# Designing a nanobody against ThiS

The target was the thiamine biosynthesis protein ThiS from Bacteroidota.

Target sequence: MEVIVNNERTPITSNKLSALLDQLNIKESKGVAVAINDRVLPKKHWPTQTLKDQDKVTIIRATQGG

Starting nanobody (VHH), numbered sequentially along the chain: QVKLQESGGGLVQPGESLTLSCAVSVRSATIVQSGWYRQAPGKQREMVASILLNGNTNYLDSVKGRFTVSRDNTKNTVKLQMNSLKPEDTAIYYCNAIVVIGDDDYDYWGQGTQVTVSS

Predicted structure:
């Protein structure tokens, strides 16, 4: 199964968003947003969100002061 | 605190254009998604267009090619250019923003602006 993370094809073995974030070494959620198919997923839904083959995942790092 | 203020609604004839504008006031928070929803009488509110912090856009299928969402970061405004308007586009249009504050995200809405396309 493959998803597209920030425009890069990314093989995954689990369909869970949390597993993808672990695979990407995203350990701190402060200032981070995730969009699936160009729609932001609120953080409260991250633990239960599943992914489909070819889903587009965008990791957004919010920058303070800018 | 985040405040949204819409403008630009009105009454138009089919085929005409309108530009909606949303002034976004924000302190100590980052807007990660903004955009526009609409609600017609007797219908559920639906997303019309959204734009992410990185510039990626998403559109309702029935407005693709006619509507364009844009963001001016220097003026903290979000605009919706609506071309080739149809009676089916008649609705109250709401500005929406999703902001990140620390570990939480929050959803903010404007009061809405009426768009009426005569039939």
């Amino acid at each position: 199964m493959e998803v597209i993370v920030n425009n890069e094809r990314t093989p995954i073995t689990s369909n869970k968003l949390s597993a993808l974030l672990d695979q990407l070494n995203i350990k701190e959620s402060k200032g981070v947003a995730v969009a699936i198919n160009d729609r932001v997923l609120p953080k409260k839904h991250w633990p239960t969100q599943t992914l489909k083959d070819q889903d587009k995942v965008t990791i957004i790092r919010a920058t303070q002061g800018g | 605190q985040v405040k949204l203020q819409e403008s630009g609604g009105g009454l138009v004839q089919p085929g005409e254009s309108l530009t909606l504008s949303c002034a976004v006031s924000v302190r100590s928070a980052t807007i990660v998604q903004s955009g526009w929803y609409r609600q017609a009488p007797g219908k559920q509110r639906e997303m019309v267009a959204s734009i992410l912090l990185n510039g990626n856009t998403n559109y309702l299928d029935s407005v693709k090619g006619r509507f364009t969402v844009s963001r001016d970061n220097t003026k903290n405004t979000v605009k919706l250019q609506m071309n080739s308007l149809k009676p089916e586009d008649t609705a109250i249009y709401y500005c929406n923003a999703i902001v990140v504050i620390g570990d939480d995200d929050y959803d903010y809405w404007g009061q809405g602006t009426q768009v009426t396309v005569s039939s």

Every structure and effect on binding described here is a plausible estimate from a computed model, and none was measured.

## 1. Candidate T30V

T30, in the binder's CDR1, rested against A62 of the target. In the presence of T30V, predicted binding appeared unaffected, and the starting design was kept.

Valine met A62 just as threonine had. The two side chains have nearly the same shape, so the threonine hydroxyl probably contributed little here.

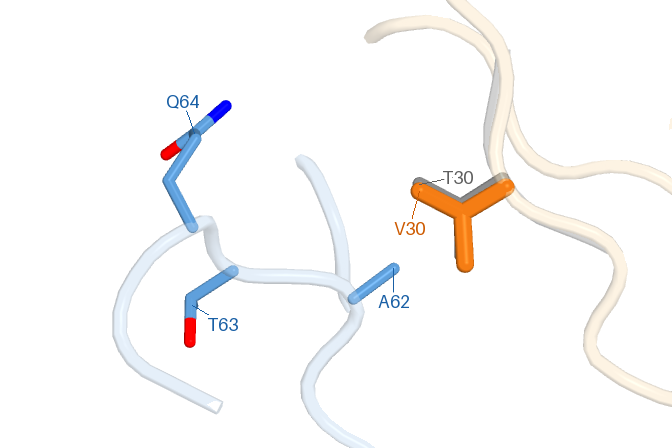
Close-up of T30V near target A62, T63 and Q64, with the old side chain in gray, the new one in orange and the target's residues in blue. These views use one predicted model apiece and draw its polar contacts as dashes; the text counts only contacts that most of the models share.

## 2. Candidate L52E

The binder's L52, in CDR2, lay against target A35, D38 and I60. For this binder, L52E was predicted to hinder binding severely.

The candidate had no reliable pose, so its contacts could not be read. Still, glutamate would bring a negative charge to the nonpolar strand residues A35 and I60, right beside the acidic D38. Poor solvation and repulsion were both plausible costs.

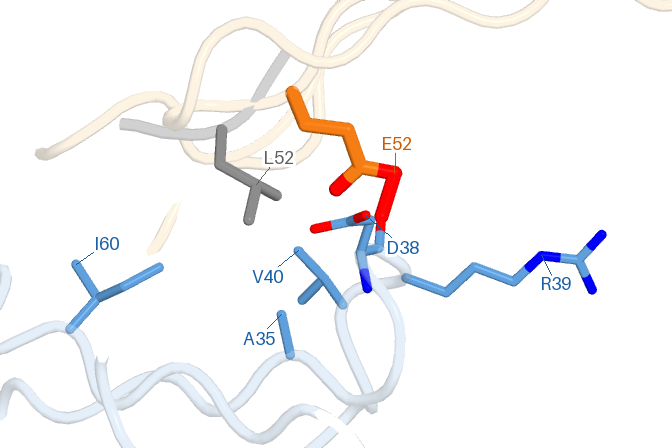
Close-up of L52E with target A35, D38, R39, V40 and I60.

## 3. Candidate Q33G

Q33, in the binder's CDR1, lay against target V40 and made a hydrogen bond to its backbone. According to the prediction, the Q33G variant bound the target worse than the best design so far.

Glycine only grazed V40, and the hydrogen bond was gone. Binder L52 picked up a contact with target T58, and binder N58 with target D38, but these apparently could not replace the glutamine's hold on V40.

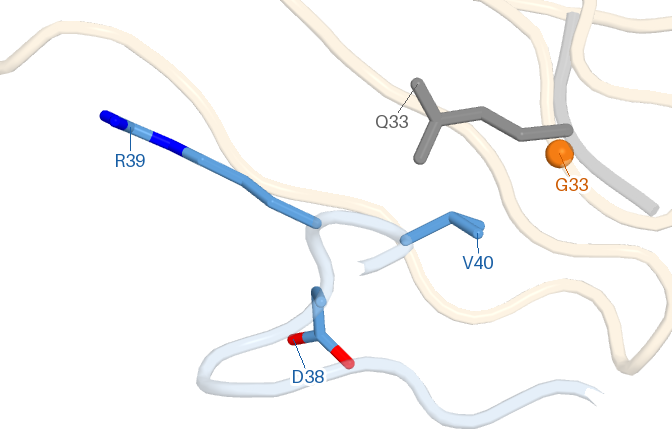
Close-up of Q33G with target D38, R39 and V40.

## 4. Candidate L52F

This change put an aromatic ring in place of the CDR2 leucine that touched target A35, D38 and I60. In the presence of L52F, modelled binding appeared diminished.

The pose was too uncertain to show where the ring went. Since phenylalanine is also nonpolar, the site probably selected for size and shape as well, suiting a branched leucine better than a broad, flat ring.

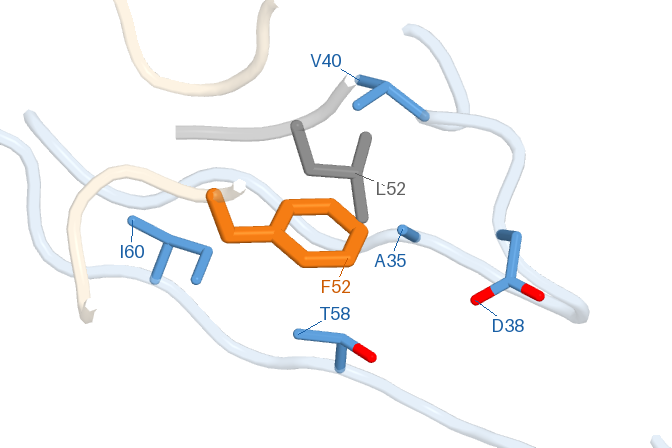
Close-up of L52F with target A35, D38, V40, T58 and I60.

## 5. Candidate A29S

The binder's A29, in CDR1, had no consistent contact with the target. For this binder, A29S was predicted to help binding, and the candidate became the best design so far.

The new serine formed a backbone-to-backbone hydrogen bond with target T63, and other contacts shifted with it. Binder Y37 hydrogen-bonded to target R39, binder L53 reached target A62, and the backbone of binder V100 bonded to target Q64. Binder T30 let go of A62.

The bond to T63 did not use the serine hydroxyl, so the effect was probably indirect. Serine may have favored a CDR1 conformation that seated the binder better along the target's C-terminal tail.

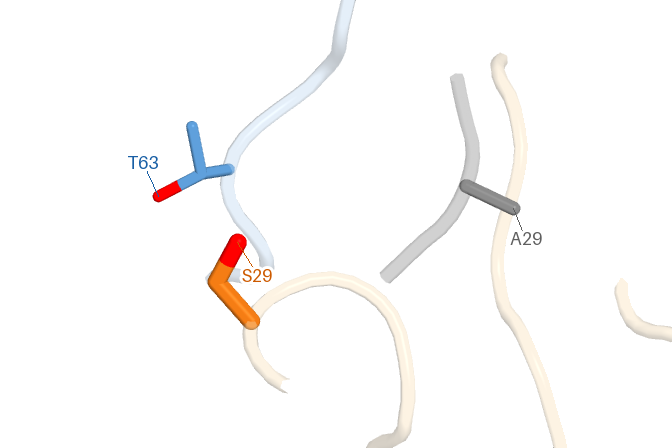
Close-up of A29S with target T63, the old binder laid onto the new pose.

## 6. Candidate D105E

In the binder's CDR3, D105 sat against target P42 and K43 and hydrogen-bonded to the K43 backbone. According to the prediction, the D105E variant, made on the A29S background, bound worse than the best design so far.

Glutamate kept the same contacts, so they did not explain the drop. Perhaps the longer, more flexible side chain cost more to hold in the same place.

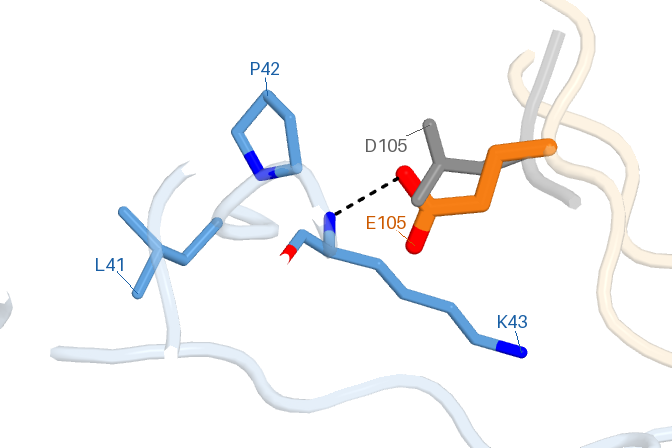
Close-up of D105E with target L41, P42 and K43.

## 7. Candidate L53D

The binder's L53, in CDR2, touched target I60 and A62. In the presence of L53D, computed binding appeared weaker.

Aspartate still reached I60 but lost A62. Neither target side chain can pair with a carboxylate, so the change likely gave up hydrophobic contact and left a charge against a nonpolar surface.

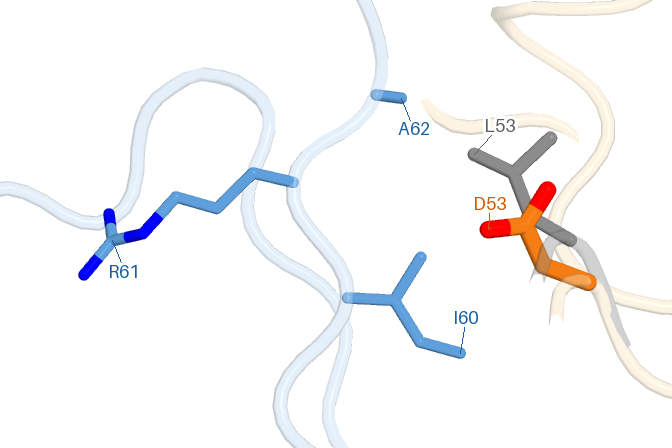
Close-up of L53D with target I60, R61 and A62.

## 8. Candidate Q33P

Here proline replaced the CDR1 glutamine that lay against target V40 and bonded to its backbone. For this binder, Q33P was expected to hinder binding greatly.

No dependable pose emerged. Like glycine, proline has no side-chain amide to offer V40. It also lacks a backbone NH and restricts the main chain, which may have distorted the end of CDR1.

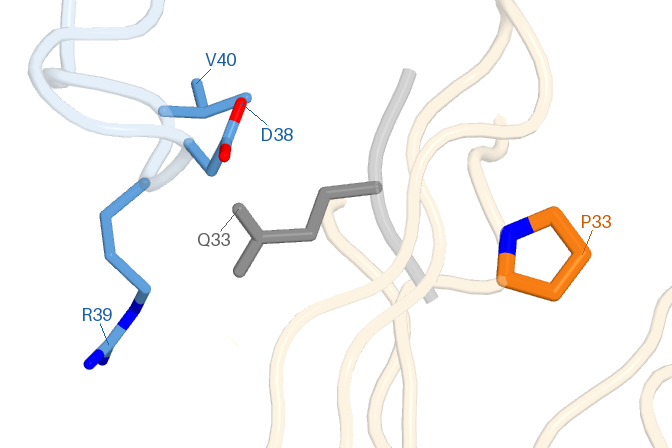
Close-up of Q33P with target D38, R39 and V40, the variant laid onto the earlier design's pose.

## 9. Candidate V100S

The binder's V100, in CDR3, pressed against target G31, while its backbone hydrogen-bonded to target Q64. According to the prediction, the V100S variant bound less well than the best design so far.

Serine made neither contact and only brushed target K43. The backbone bonds from binder G102 to target G31 and from binder S29 to target T63 disappeared, as did the contact of binder V32 with target I60. In exchange, binder T30 returned to target A62 and binder D105 formed a salt bridge with K43. Valine's compact, nonpolar bulk had probably helped to position CDR3, with consequences for CDR1.

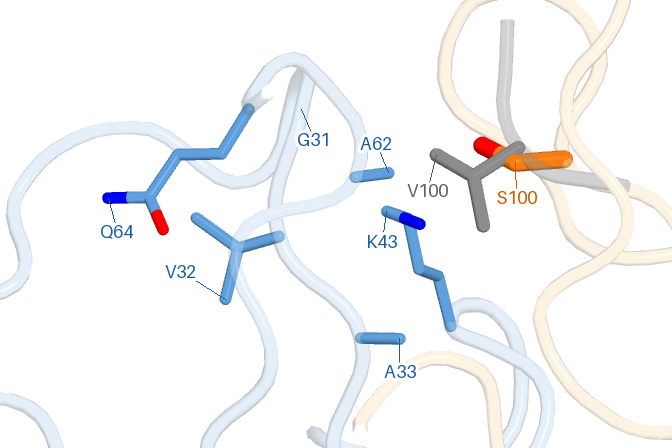
Close-up of V100S with target G31, V32, A33, K43, A62 and Q64.

## 10. Candidate L52Q

This candidate put a neutral, polar side chain where the CDR2 leucine met target A35, D38 and I60. In the presence of L52Q, predicted binding appeared sharply diminished.

Glutamine retained only the I60 contact. The hydrogen bonds from binder Q33 to the target V40 backbone and from binder Y37 to target R39 were also lost. Evidently a charge was not needed to upset this site. Together with glutamate and phenylalanine, the result suggested that both the nonpolar character and the shape of leucine mattered.

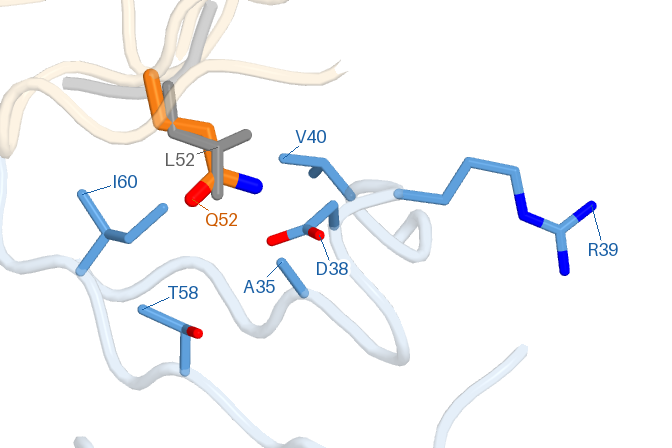
Close-up of L52Q with target A35, D38, R39, V40, T58 and I60.

## 11. Candidate R27Y

R27, in the binder's CDR1, made no persistent contact with the target. For this binder, R27Y was predicted to hinder binding.

Tyrosine made no lasting contact either, yet the backbones of binder V100 and G102 lost their hydrogen bonds to target Q64. The change may have altered how CDR1 and CDR3 sat together, though the contacts did not show how.

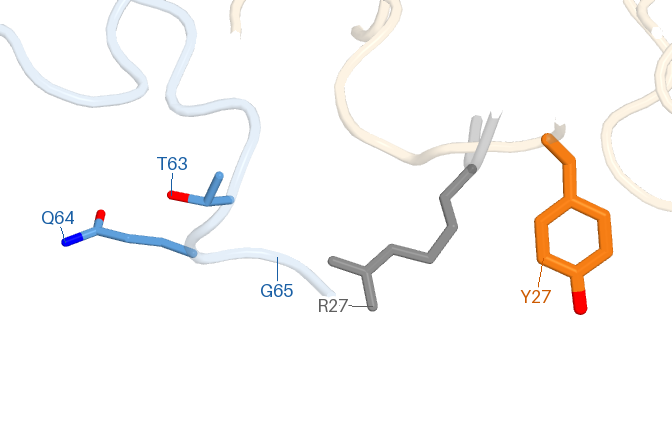
Close-up of R27Y with target T63, Q64 and G65.

## 12. Candidate I101T

The binder's I101, in CDR3, only skimmed target Q64. According to the prediction, the I101T variant bound more weakly than the best design so far.

Threonine had no steady hold on the target, and the interface rearranged. Binder T30 and V100 met target A62, and the backbone of binder D103 bonded to target K43. Meanwhile, binder S29 lost its backbone bond to target T63, binder L52 left target I60, and binder L53 left A62. Such widespread effects suggested that isoleucine served mainly to support the binder's loops.

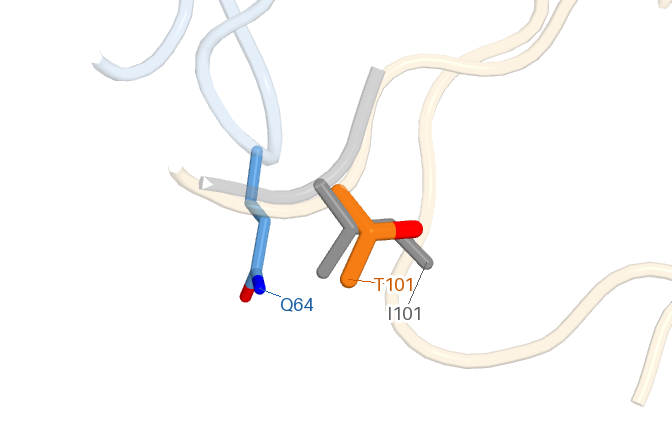
Close-up of I101T with target Q64.

## 13. Candidate Q33G

Q33G was tried again, now alongside A29S, with the binder's glutamine still touching target V40 and bonding to its backbone. In the presence of Q33G, modelled binding appeared greatly diminished.

Glycine again made only glancing contact with V40, and this time nothing was gained elsewhere. That may be why the penalty was larger. On both backgrounds, the glutamine seemed to be an important anchor.

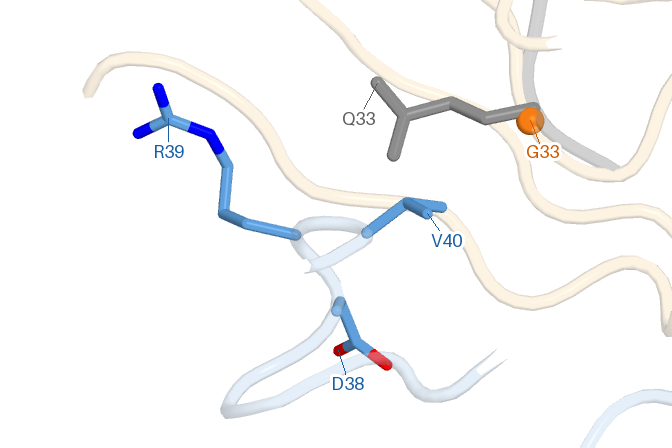
Close-up of Q33G with target D38, R39 and V40.

## 14. Candidate N54P

N54, in the binder's CDR2, made only a marginal contact with target T58. For this binder, N54P was predicted to help binding. It was carried forward with A29S as the best design so far.

Proline settled against target I60, joining binder L52 and L53 around that side chain. Its ring offered nonpolar surface and may also have stiffened the CDR2 turn in a useful shape. The hydrogen bond from binder Y37 to target R39 was lost, so that bond was apparently dispensable.

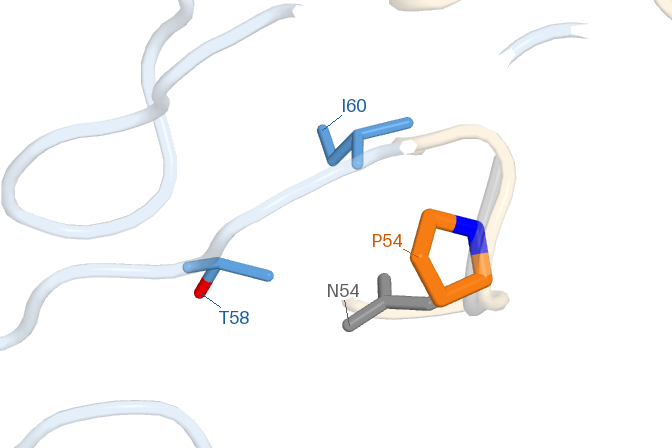
Close-up of N54P with target T58 and I60.

## 15. Candidate V100Q

This change lengthened the CDR3 residue that lay against target G31 and bonded through its backbone to target Q64. According to the prediction, the V100Q variant bound far worse than the best design so far.

Glutamine still touched G31 and made new hydrogen bonds to the backbones of target G31 and V32, while binder D105 gained a salt bridge with target K43. However, the bond from position 100 to Q64 went, binder G102 lost its backbone bonds to G31 and K43, and binder N56 lost its bond to target D38. As with serine, a polar replacement seemed to unseat CDR3, and the new bonds did not compensate.

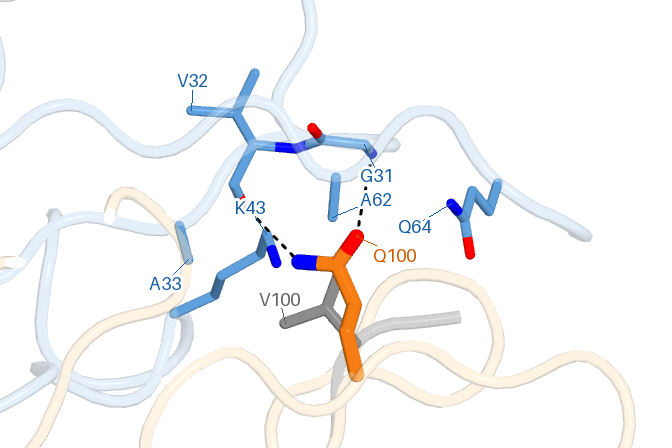
Close-up of V100Q with target G31, V32, A33, K43, A62 and Q64.

## 16. Candidate I101N

Asparagine replaced the CDR3 isoleucine that lightly touched target Q64. In the presence of I101N, computed binding appeared reduced.

Asparagine found no stable partner on the target. Binder T30 gained a hydrogen bond to the target A62 backbone, but binder V100 and G102 lost their backbone bonds to Q64. As with threonine, a smaller, polar side chain probably gave the loop less support.

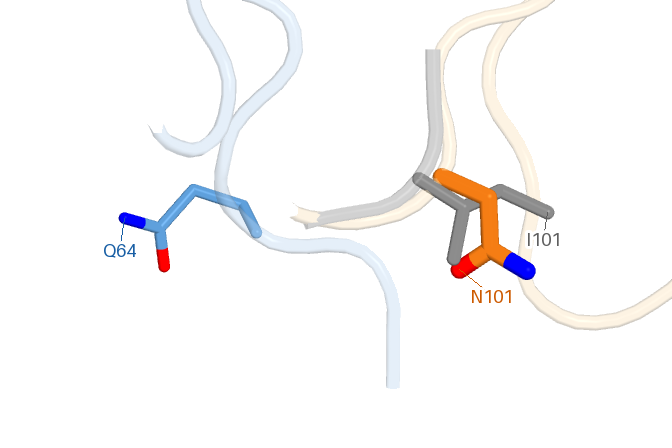
Close-up of I101N with target Q64.

## The resulting design

The best design overall was A29S+N54P. It was predicted to bind far better than the starting nanobody, although confidence in the modelled interface was only moderate.

Final sequence: QVKLQESGGGLVQPGESLTLSCAVSVRSSTIVQSGWYRQAPGKQREMVASILLPGNTNYLDSVKGRFTVSRDNTKNTVKLQMNSLKPEDTAIYYCNAIVVIGDDDYDYWGQGTQVTVSS

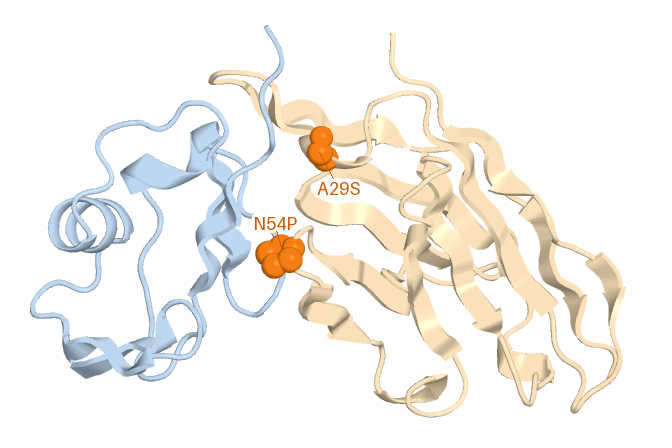
The whole final complex, with the target in pale blue, the binder in pale orange and the side chains that differ from the start as orange spheres.

## What this target wants from a binder

The predictions favored nonpolar side chains of moderate size over the target's strand residues A35 and I60. Binder L52 covered both, while L53 and P54 added to the contact with I60. Charged, polar and aromatic replacements were disfavored at position 52, as was aspartate at 53.

At target V40, the models preferred binder Q33, whose side chain could both lie against the valine and bond to its backbone. Glycine and proline were poor substitutes. Binder V32 and I98 also touched V40, and binder M47 and N56 met target R39 and D38 respectively, but these positions were never varied.

Target G31 and the tail at T63 and Q64 were held largely through backbone hydrogen bonds, which seemed to depend on loop shape. The predictions favored serine at binder position 29, branched nonpolar residues at 100 and 101, and arginine over tyrosine at 27. Binder position 30 accepted threonine or valine, while the contact with target P42 and K43 favored aspartate over glutamate at 105. Above all, they argued against polar replacements for the nonpolar residues tested in CDR2 and CDR3, even when these brought new hydrogen bonds or a salt bridge.